Designing a minibinder against Pseudomonas LeuO

This site on LeuO, a helix-turn-helix transcriptional regulator from Pseudomonas, poses a problem of mixed chemistry. Positively charged arginines share the surface with small polar groups and nonpolar side chains. A binder has to cover the greasy parts while giving any polar group it buries a substitute for the water it loses.

The target sequence is: MKRNDLRSIDLNLLVVFEALIQERNVTRAASRLSMGQPAVSGALRRLRALFNDPLFKRTGREMKPTPRAISVAQTLGPALDSVCNAIANAQD

The starting binder, 86 residues long, is: SSKYAKLFEELIEKKDKIGKEEFKKLARKLIKEFKKQEKKYEKKVSKGNAKYNKLPQEEKEDIGDKFNMFVDAIYDLEVIIKELDQ

Here is the predicted structure of the unmutated complex.
Amino acid sequence: MKRNDLRSIDLNLLVVFEALIQERNVTRAASRLSMGQPAVSGALRRLRALFNDPLFKRTGREMKPTPRAISVAQTLGPALDSVCNAIANAQD
Amino acid sequence: SSKYAKLFEELIEKKDKIGKEEFKKLARKLIKEFKKQEKKYEKKVSKGNAKYNKLPQEEKEDIGDKFNMFVDAIYDLEVIIKELDQ
Repeated sequence: MKRNDLRSIDLNLLVVFEALIQERNVTRAASRLSMGQPAVSGALRRLRALFNDPLFKRTGREMKPTPRAISVAQTLGPALDSVCNAIANAQD
Repeated sequence: SSKYAKLFEELIEKKDKIGKEEFKKLARKLIKEFKKQEKKYEKKVSKGNAKYNKLPQEEKEDIGDKFNMFVDAIYDLEVIIKELDQ
């Protein structure tokens, strides 16, 4: 993926993905993000297309991340931290 | 709920036992019903639904789980249909 390809990706989806990883529940992720549940479910559909993966599988009442979701989460957390730090440092 | 979970599981059990085209026909029929249920629950969990917004978090999660079960079931069936079309 080239840097310019990011222009076609809604990067706000990555914030939703992180909330889903942390909460393991769409309703709790929606509450945390102050979003409606249909909006979070729509974002998950877009995330599934972005990563070409289900990302989460429902097992009974539990929402379990797939191996790909776990792999993405491991690299995404530090990446988002770096973005936040870059913005925060510029505000000094 | 359990009725729809049973219908989904019964269809999945048939996947390798019936013809590809017959499975896709049944799956599309079930997707149509699940989309009706998805729309029904979408209205219930809407941010503009004051009755829902006032519920305790646990009850919100119970209703939200039903909504998301239909969303997930539709996605799973659509993936299978796409795989069978290849």

All structures here, and all verdicts on whether a change helps, harms or preserves binding, are computed rather than measured. Each variant is compared with the parent, meaning the best design so far, and every change is made to the binder.

1. Problem: V45, in the binder's second helix, rests against target Q37 and P38. Binder E61, in the fourth helix, lies against target T27 and R28 and forms a salt bridge with the arginine. How do V45->I and E61->A together affect the favourability of binding? Solution: It is predicted to fall sharply, and the model cannot place the binder reliably. Alanine removes the charge that paired with R28 and isoleucine adds bulk near P38, but either change could be responsible. The parent stays.

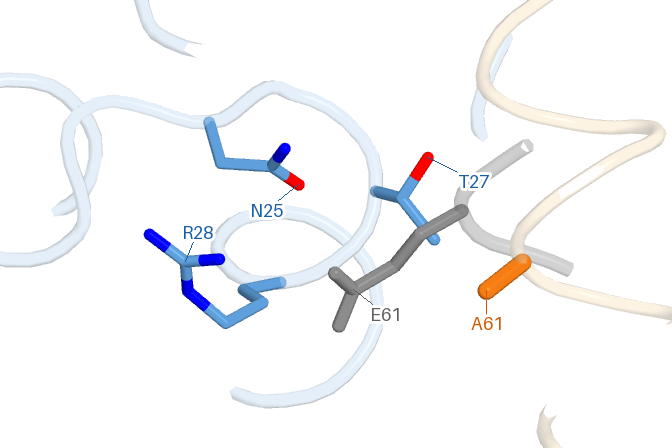
E61->A beside target N25, T27 and R28, with the old side chain gray, the new one orange and target residues blue. Throughout, dashed lines are the polar contacts of just the one model drawn; the text goes by what most predictions agree on, which may be fewer bonds.

2. Problem: Binder D85, at the far end of the fourth helix, makes no lasting contact with the target. What would you expect from D85->E? Solution: Expect roughly unchanged binding. Glutamate also stays clear of the target, although binder K47 stops resting on target G36. Keeping the same charge away from the interface probably matters little, and the change is not kept.

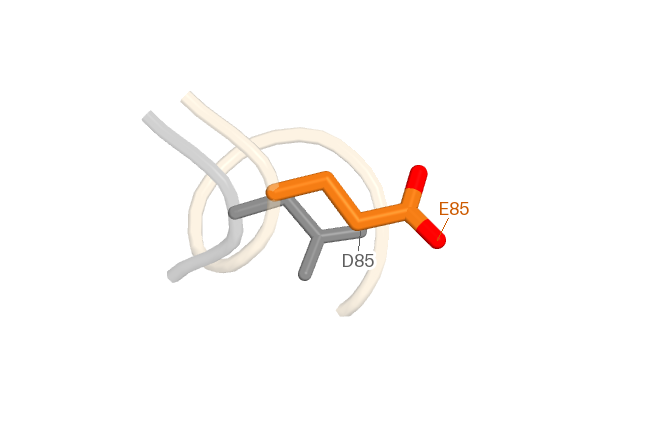
D85->E, with no target residue near enough to draw.

3. Problem: Binder E61 pairs with target R28, while F67, further along the same helix, sits against target P38 and S41. If we swap in E61->D and F67->Y, does the binder hold on any differently? Solution: Yes, its predicted hold is far weaker, and no trustworthy arrangement of the complex emerges. Aspartate shortens the acid's reach, and tyrosine adds a hydroxyl that may need a partner. This variant cannot separate those effects, and both changes are dropped.

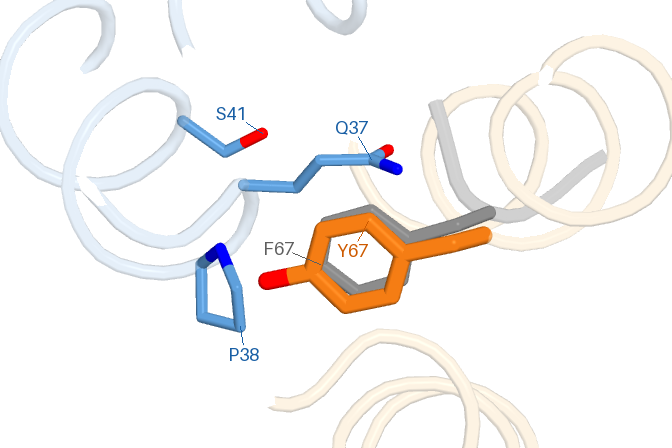
F67->Y with target Q37, P38 and S41.

4. Problem: Binder Q57, early in the fourth helix, only grazes target T27, R28 and S31, while binder F67 covers P38 and S41. How does Q57->L with F67->Q compare with the parent? Solution: It probably underperforms by a wide margin, and the binder's placement becomes uncertain. The pair puts a greasy side chain beside polar residues and replaces a ring against proline with an amide. Either could be costly, and neither is kept.

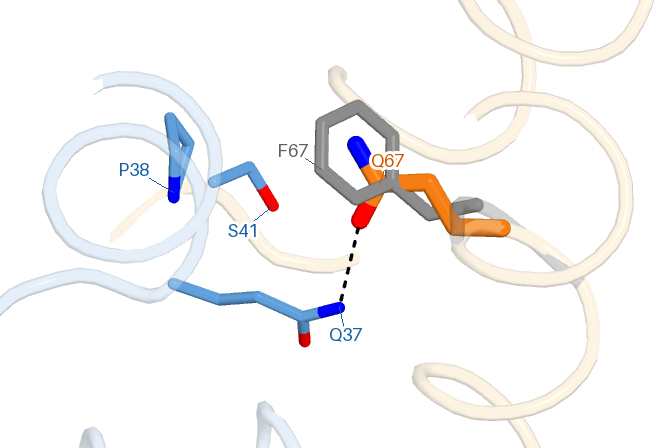
F67->Q with target Q37, P38 and S41.

5. Problem: Binder E58 and A73 both lie in the fourth helix without steady contact with the target. What do E58->K and A73->F do to the favourability of binding? Solution: It is predicted to go up. Neither new side chain settles against the target, but binder Q57 gains a hydrogen bond to target S31, while binder Y52 loses its bond to target Q37. The effect may be indirect, as the contacts do not explain it or single out either change. Both go into the new parent.

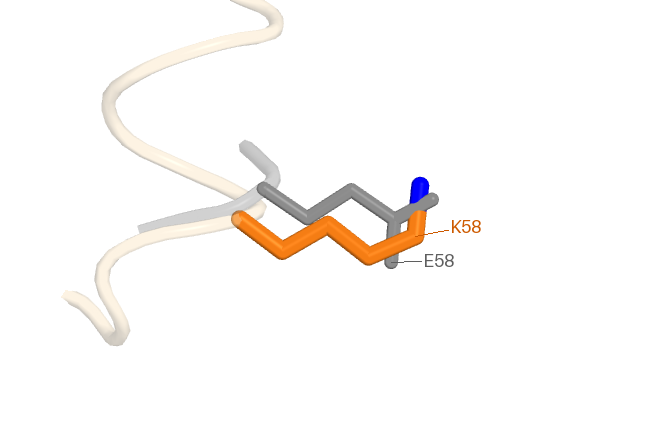
E58->K, with no target residue within drawing range.

6. Problem: Binder E61 lies along target T27 and R28, its carboxylate paired with the arginine. What would you expect from E61->D alone? Solution: Expect much weaker binding, with no dependable model of the complex. Aspartate has the same charge but is one methylene shorter, so this position seems to need glutamate's reach as well. This change could also have been enough to account for variant 3. The parent keeps E61.

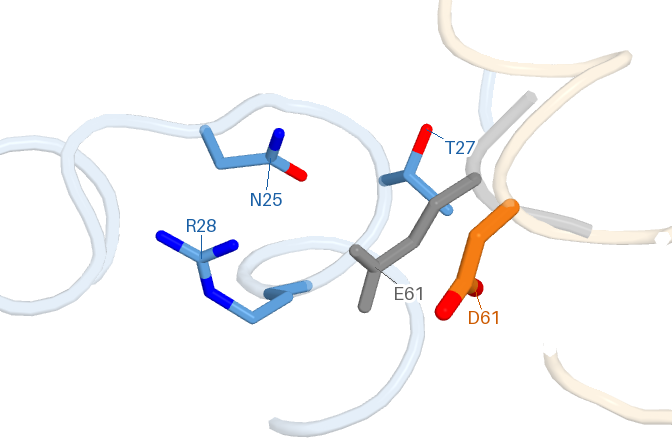
E61->D with target N25, T27 and R28.

7. Problem: Binder V45 sits against target Q37 and P38. If we swap in V45->N, does the binder hold on any differently? Solution: Yes, it is predicted to lose much of its hold, and the model no longer settles on where it sits. Asparagine lacks valine's branch next to the backbone and brings a strongly polar amide, which may fit poorly beside the proline ring. The change is discarded.

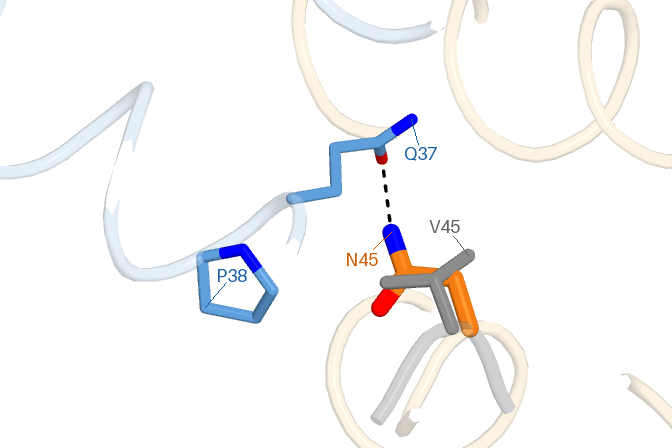
V45->N with target Q37 and P38.

8. Problem: Binder V45 meets target Q37 and P38 with a small, branched hydrocarbon side chain. How does V45->T compare with the parent? Solution: It probably outperforms the parent. Threonine only brushes those residues, binder K47 comes away from target G36, and binder D72 loses its salt bridge to target R58, so the contacts do not account for the gain. Unlike asparagine, threonine preserves valine's shape, which suggests that shape matters more here than being wholly nonpolar. T45 is carried forward.

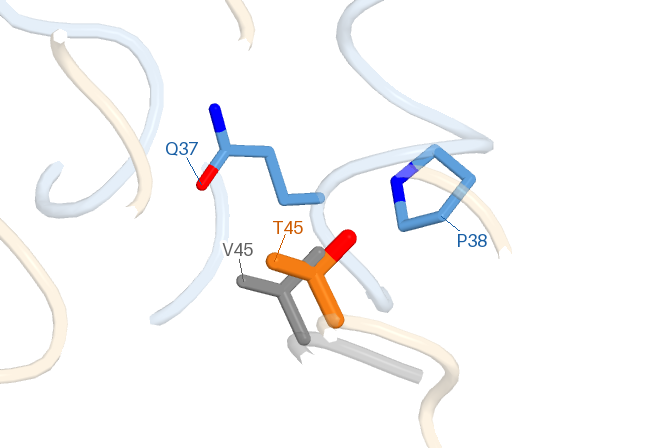
V45->T with target Q37 and P38.

9. Problem: Binder D72, midway along the fourth helix, forms a salt bridge with target R48. How does D72->E affect the favourability of binding? Solution: It is predicted to rise substantially. Glutamate keeps the bridge and also lies against target R58 and M63, while binder D65 comes to rest on target R61. The extra methylene likely lets the acid reach R48 while covering more of the neighbouring strands. This variant becomes the parent.

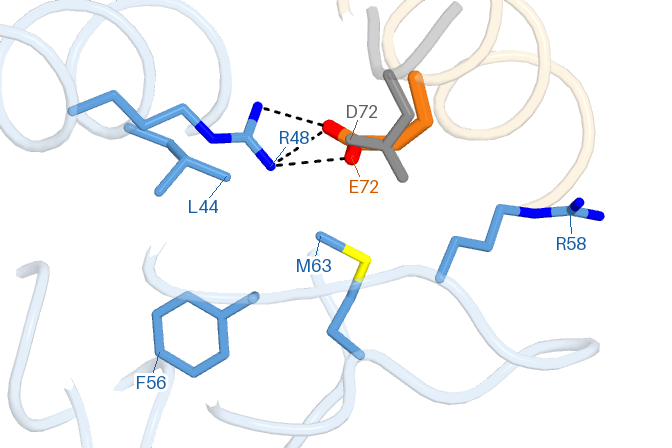
D72->E with target L44, R48, F56, R58 and M63.

10. Problem: In this parent, binder F67 lies against target Q37 and P38. What would you expect from F67->N? Solution: Expect weaker binding. Asparagine leaves P38 and makes only glancing contact with Q37. Aromatic rings pair well with proline, and a small amide probably cannot replace that broad nonpolar face. The parent keeps F67.

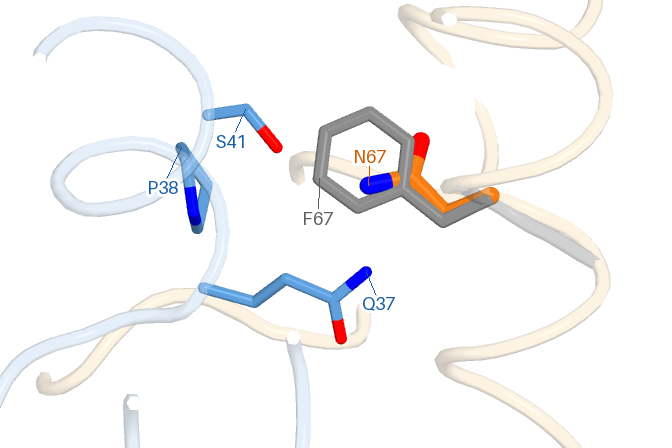
F67->N with target Q37, P38 and S41.

11. Problem: Binder S46, in the loop after the second helix, just skims target P38. If we swap in S46->V, does the binder hold on any differently? Solution: Not really; the predicted hold is much as before. Valine meets P38 just as lightly, so the position seems too peripheral for extra hydrocarbon to pay off. S46 stays.

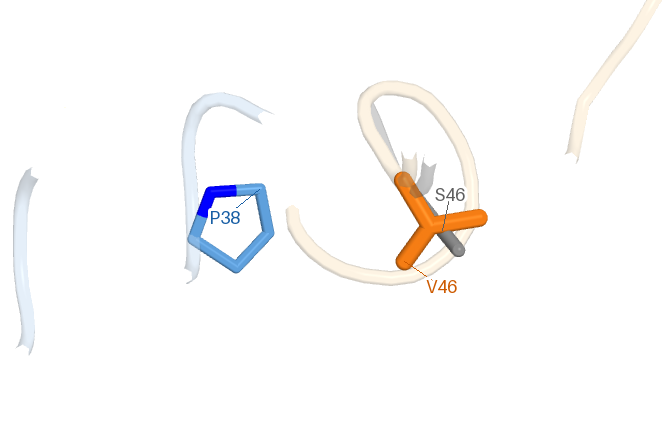
S46->V with target P38.

12. Problem: Binder E42, in the second helix, rests on target P38. How does E42->Q compare with the parent? Solution: It probably matches the parent. Glutamine has nearly the same shape and rests on P38 too, suggesting that this contact depends on the body of the side chain more than its charge. The change is not kept.

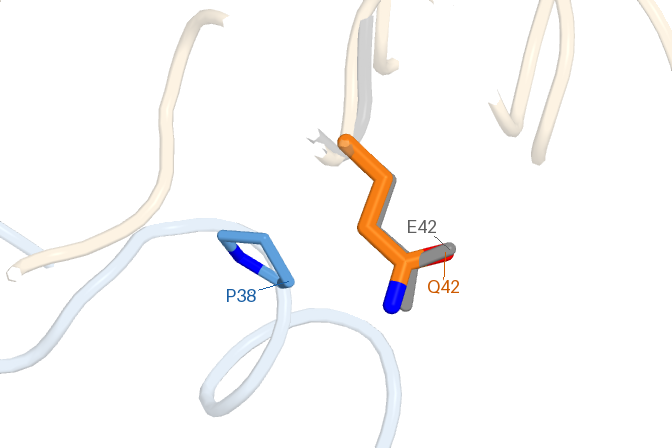
E42->Q with target P38.

13. Problem: Binder E61 lies against target T27, pairs with R28 and makes a backbone hydrogen bond to the target's R61. Binder N68, about two turns on, touches target V26. How do E61->D and N68->Y affect the favourability of binding? Solution: It is predicted to drop steeply. D61 keeps only a faint contact with T27. Y68 spreads over target V26, R58 and M63, and binder F67 reaches target S41. However, binder Q57 and D65 lose their hydrogen bonds to target S31 and N25, and binder E72 leaves M63. Given variant 6, the shortened acid is the likely culprit, though tyrosine's own effect is unknown. Neither change is kept.

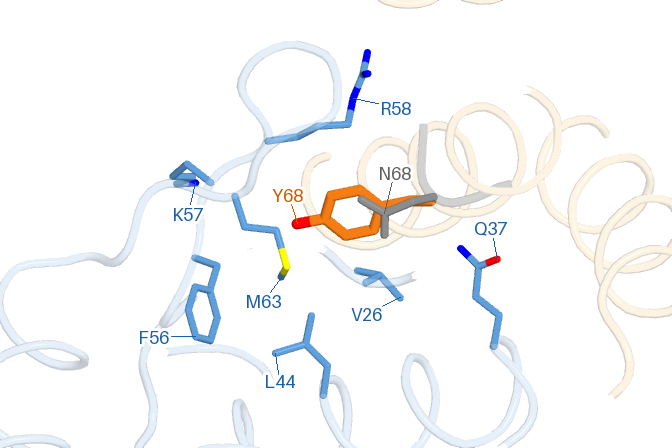
N68->Y with target V26, Q37, L44, F56, K57, R58 and M63.

14. Problem: Binder Y52, in the third helix, lightly touches target T27 and Q37, and binder K60, in the fourth, grazes T27. What would you expect from Y52->F with K60->P? Solution: Expect far weaker binding. Neither new residue keeps steady contact, binder Q57 loses its bond to target S31, and binder E61 no longer nestles against T27 and R28. Proline cannot donate a backbone hydrogen bond and may distort the helix beside E61, but the missing tyrosine hydroxyl could also matter. The parent stands.

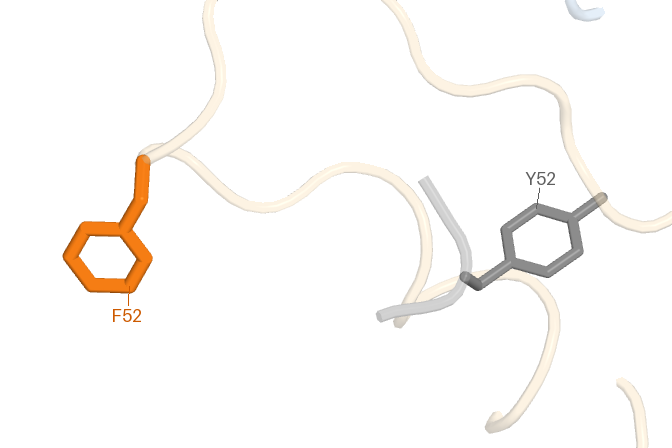
Y52->F, with the old binder overlaid on the new pose and no target residue near enough to draw.

15. Problem: Binder E72 pairs with target R48 and lies against R58 and M63. If we swap in E72->F, does the binder hold on any differently? Solution: Yes, the modelled hold is much weaker. The ring meets target L44, F56, K57, R58 and M63, but the salt bridge is gone. Broader nonpolar contact apparently cannot make up for taking away the charged partner of R48, so E72 stays.

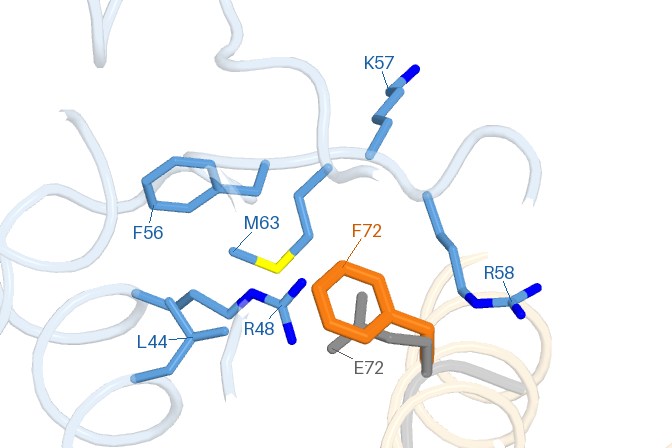
E72->F with target L44, R48, F56, K57, R58 and M63.

16. Problem: Binder F73 now has a marginal contact with target R58. How does F73->W compare with the parent? Solution: It probably performs about the same. Tryptophan's contact with R58 is just as slight, so the larger ring seems to find little more to cover. F73 is retained.

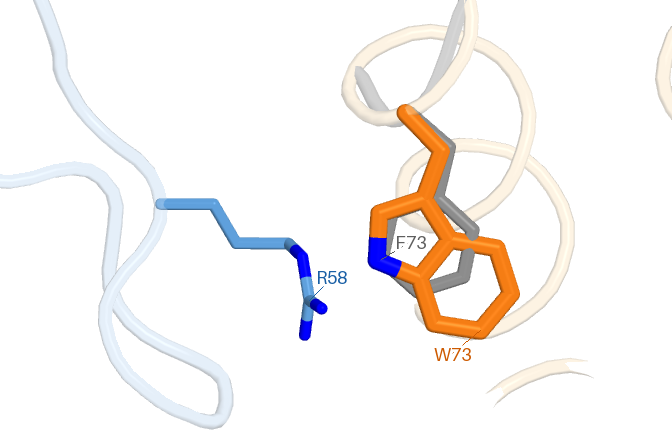
F73->W with target R58.

17. Problem: Binder D62, in the fourth helix, forms a salt bridge with target R61. How does D62->N affect the favourability of binding? Solution: It is predicted to be essentially unaffected. Asparagine makes a hydrogen bond to the same arginine, and a neutral partner may suffice because binder D65 supplies negative charge nearby. The parent is unchanged.

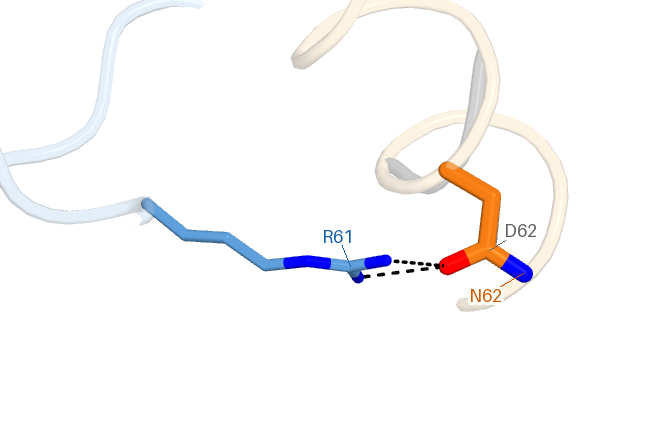
D62->N with target R61.

The best design overall is variant 9, which carries V45->T, E58->K, D72->E and A73->F. It is predicted to bind far better than the starting design, and its interface is modelled with confidence.

Its sequence is: SSKYAKLFEELIEKKDKIGKEEFKKLARKLIKEFKKQEKKYEKKTSKGNAKYNKLPQKEKEDIGDKFNMFVEFIYDLEVIIKELDQ

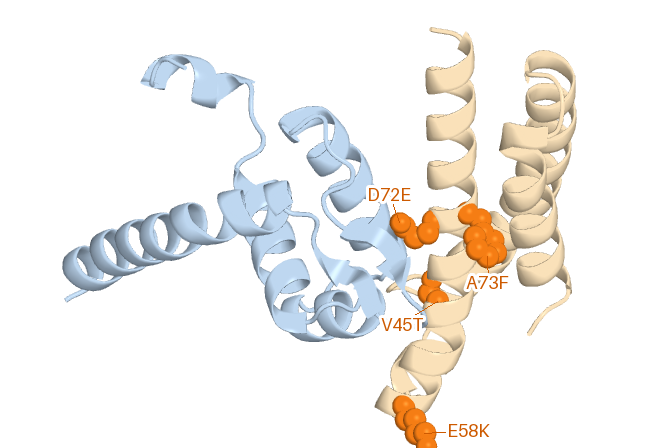
The final complex, with the target pale blue, the binder pale orange and side chains that differ from the start shown as orange spheres.

So what does this target want? The predictions favor a binder whose fourth helix carries most of the interface, with glutamate at position 61 for target R28 and at position 72 for target R48. Length appears to matter alongside charge, since aspartate does worse at both. Between them, phenylalanine at 67 suits target Q37 and P38.

In the final model, other binder residues fill out the surface. Q57, G64 and D65 hydrogen bond to target S31, Q37 and N25 respectively, and K47 bonds to the backbone of S34. Binder N68 covers target V26, M69 covers R58, and Y75 covers R48 and P54. Binder D62 and D65 both pair with target R61.

Near target P38, the predictions favor a small branched residue at binder position 45, with threonine ahead of valine. K58 and F73 are favored as a pair, for unclear reasons. Binder positions 42, 46, 62, 73 and 85 tolerate the substitutions tried.

The predictions argue against shortening E61, trading the charge of E72 for a ring, and putting asparagine at 45 or 67. Proline at 60 also deserves caution, although it appears only alongside another change.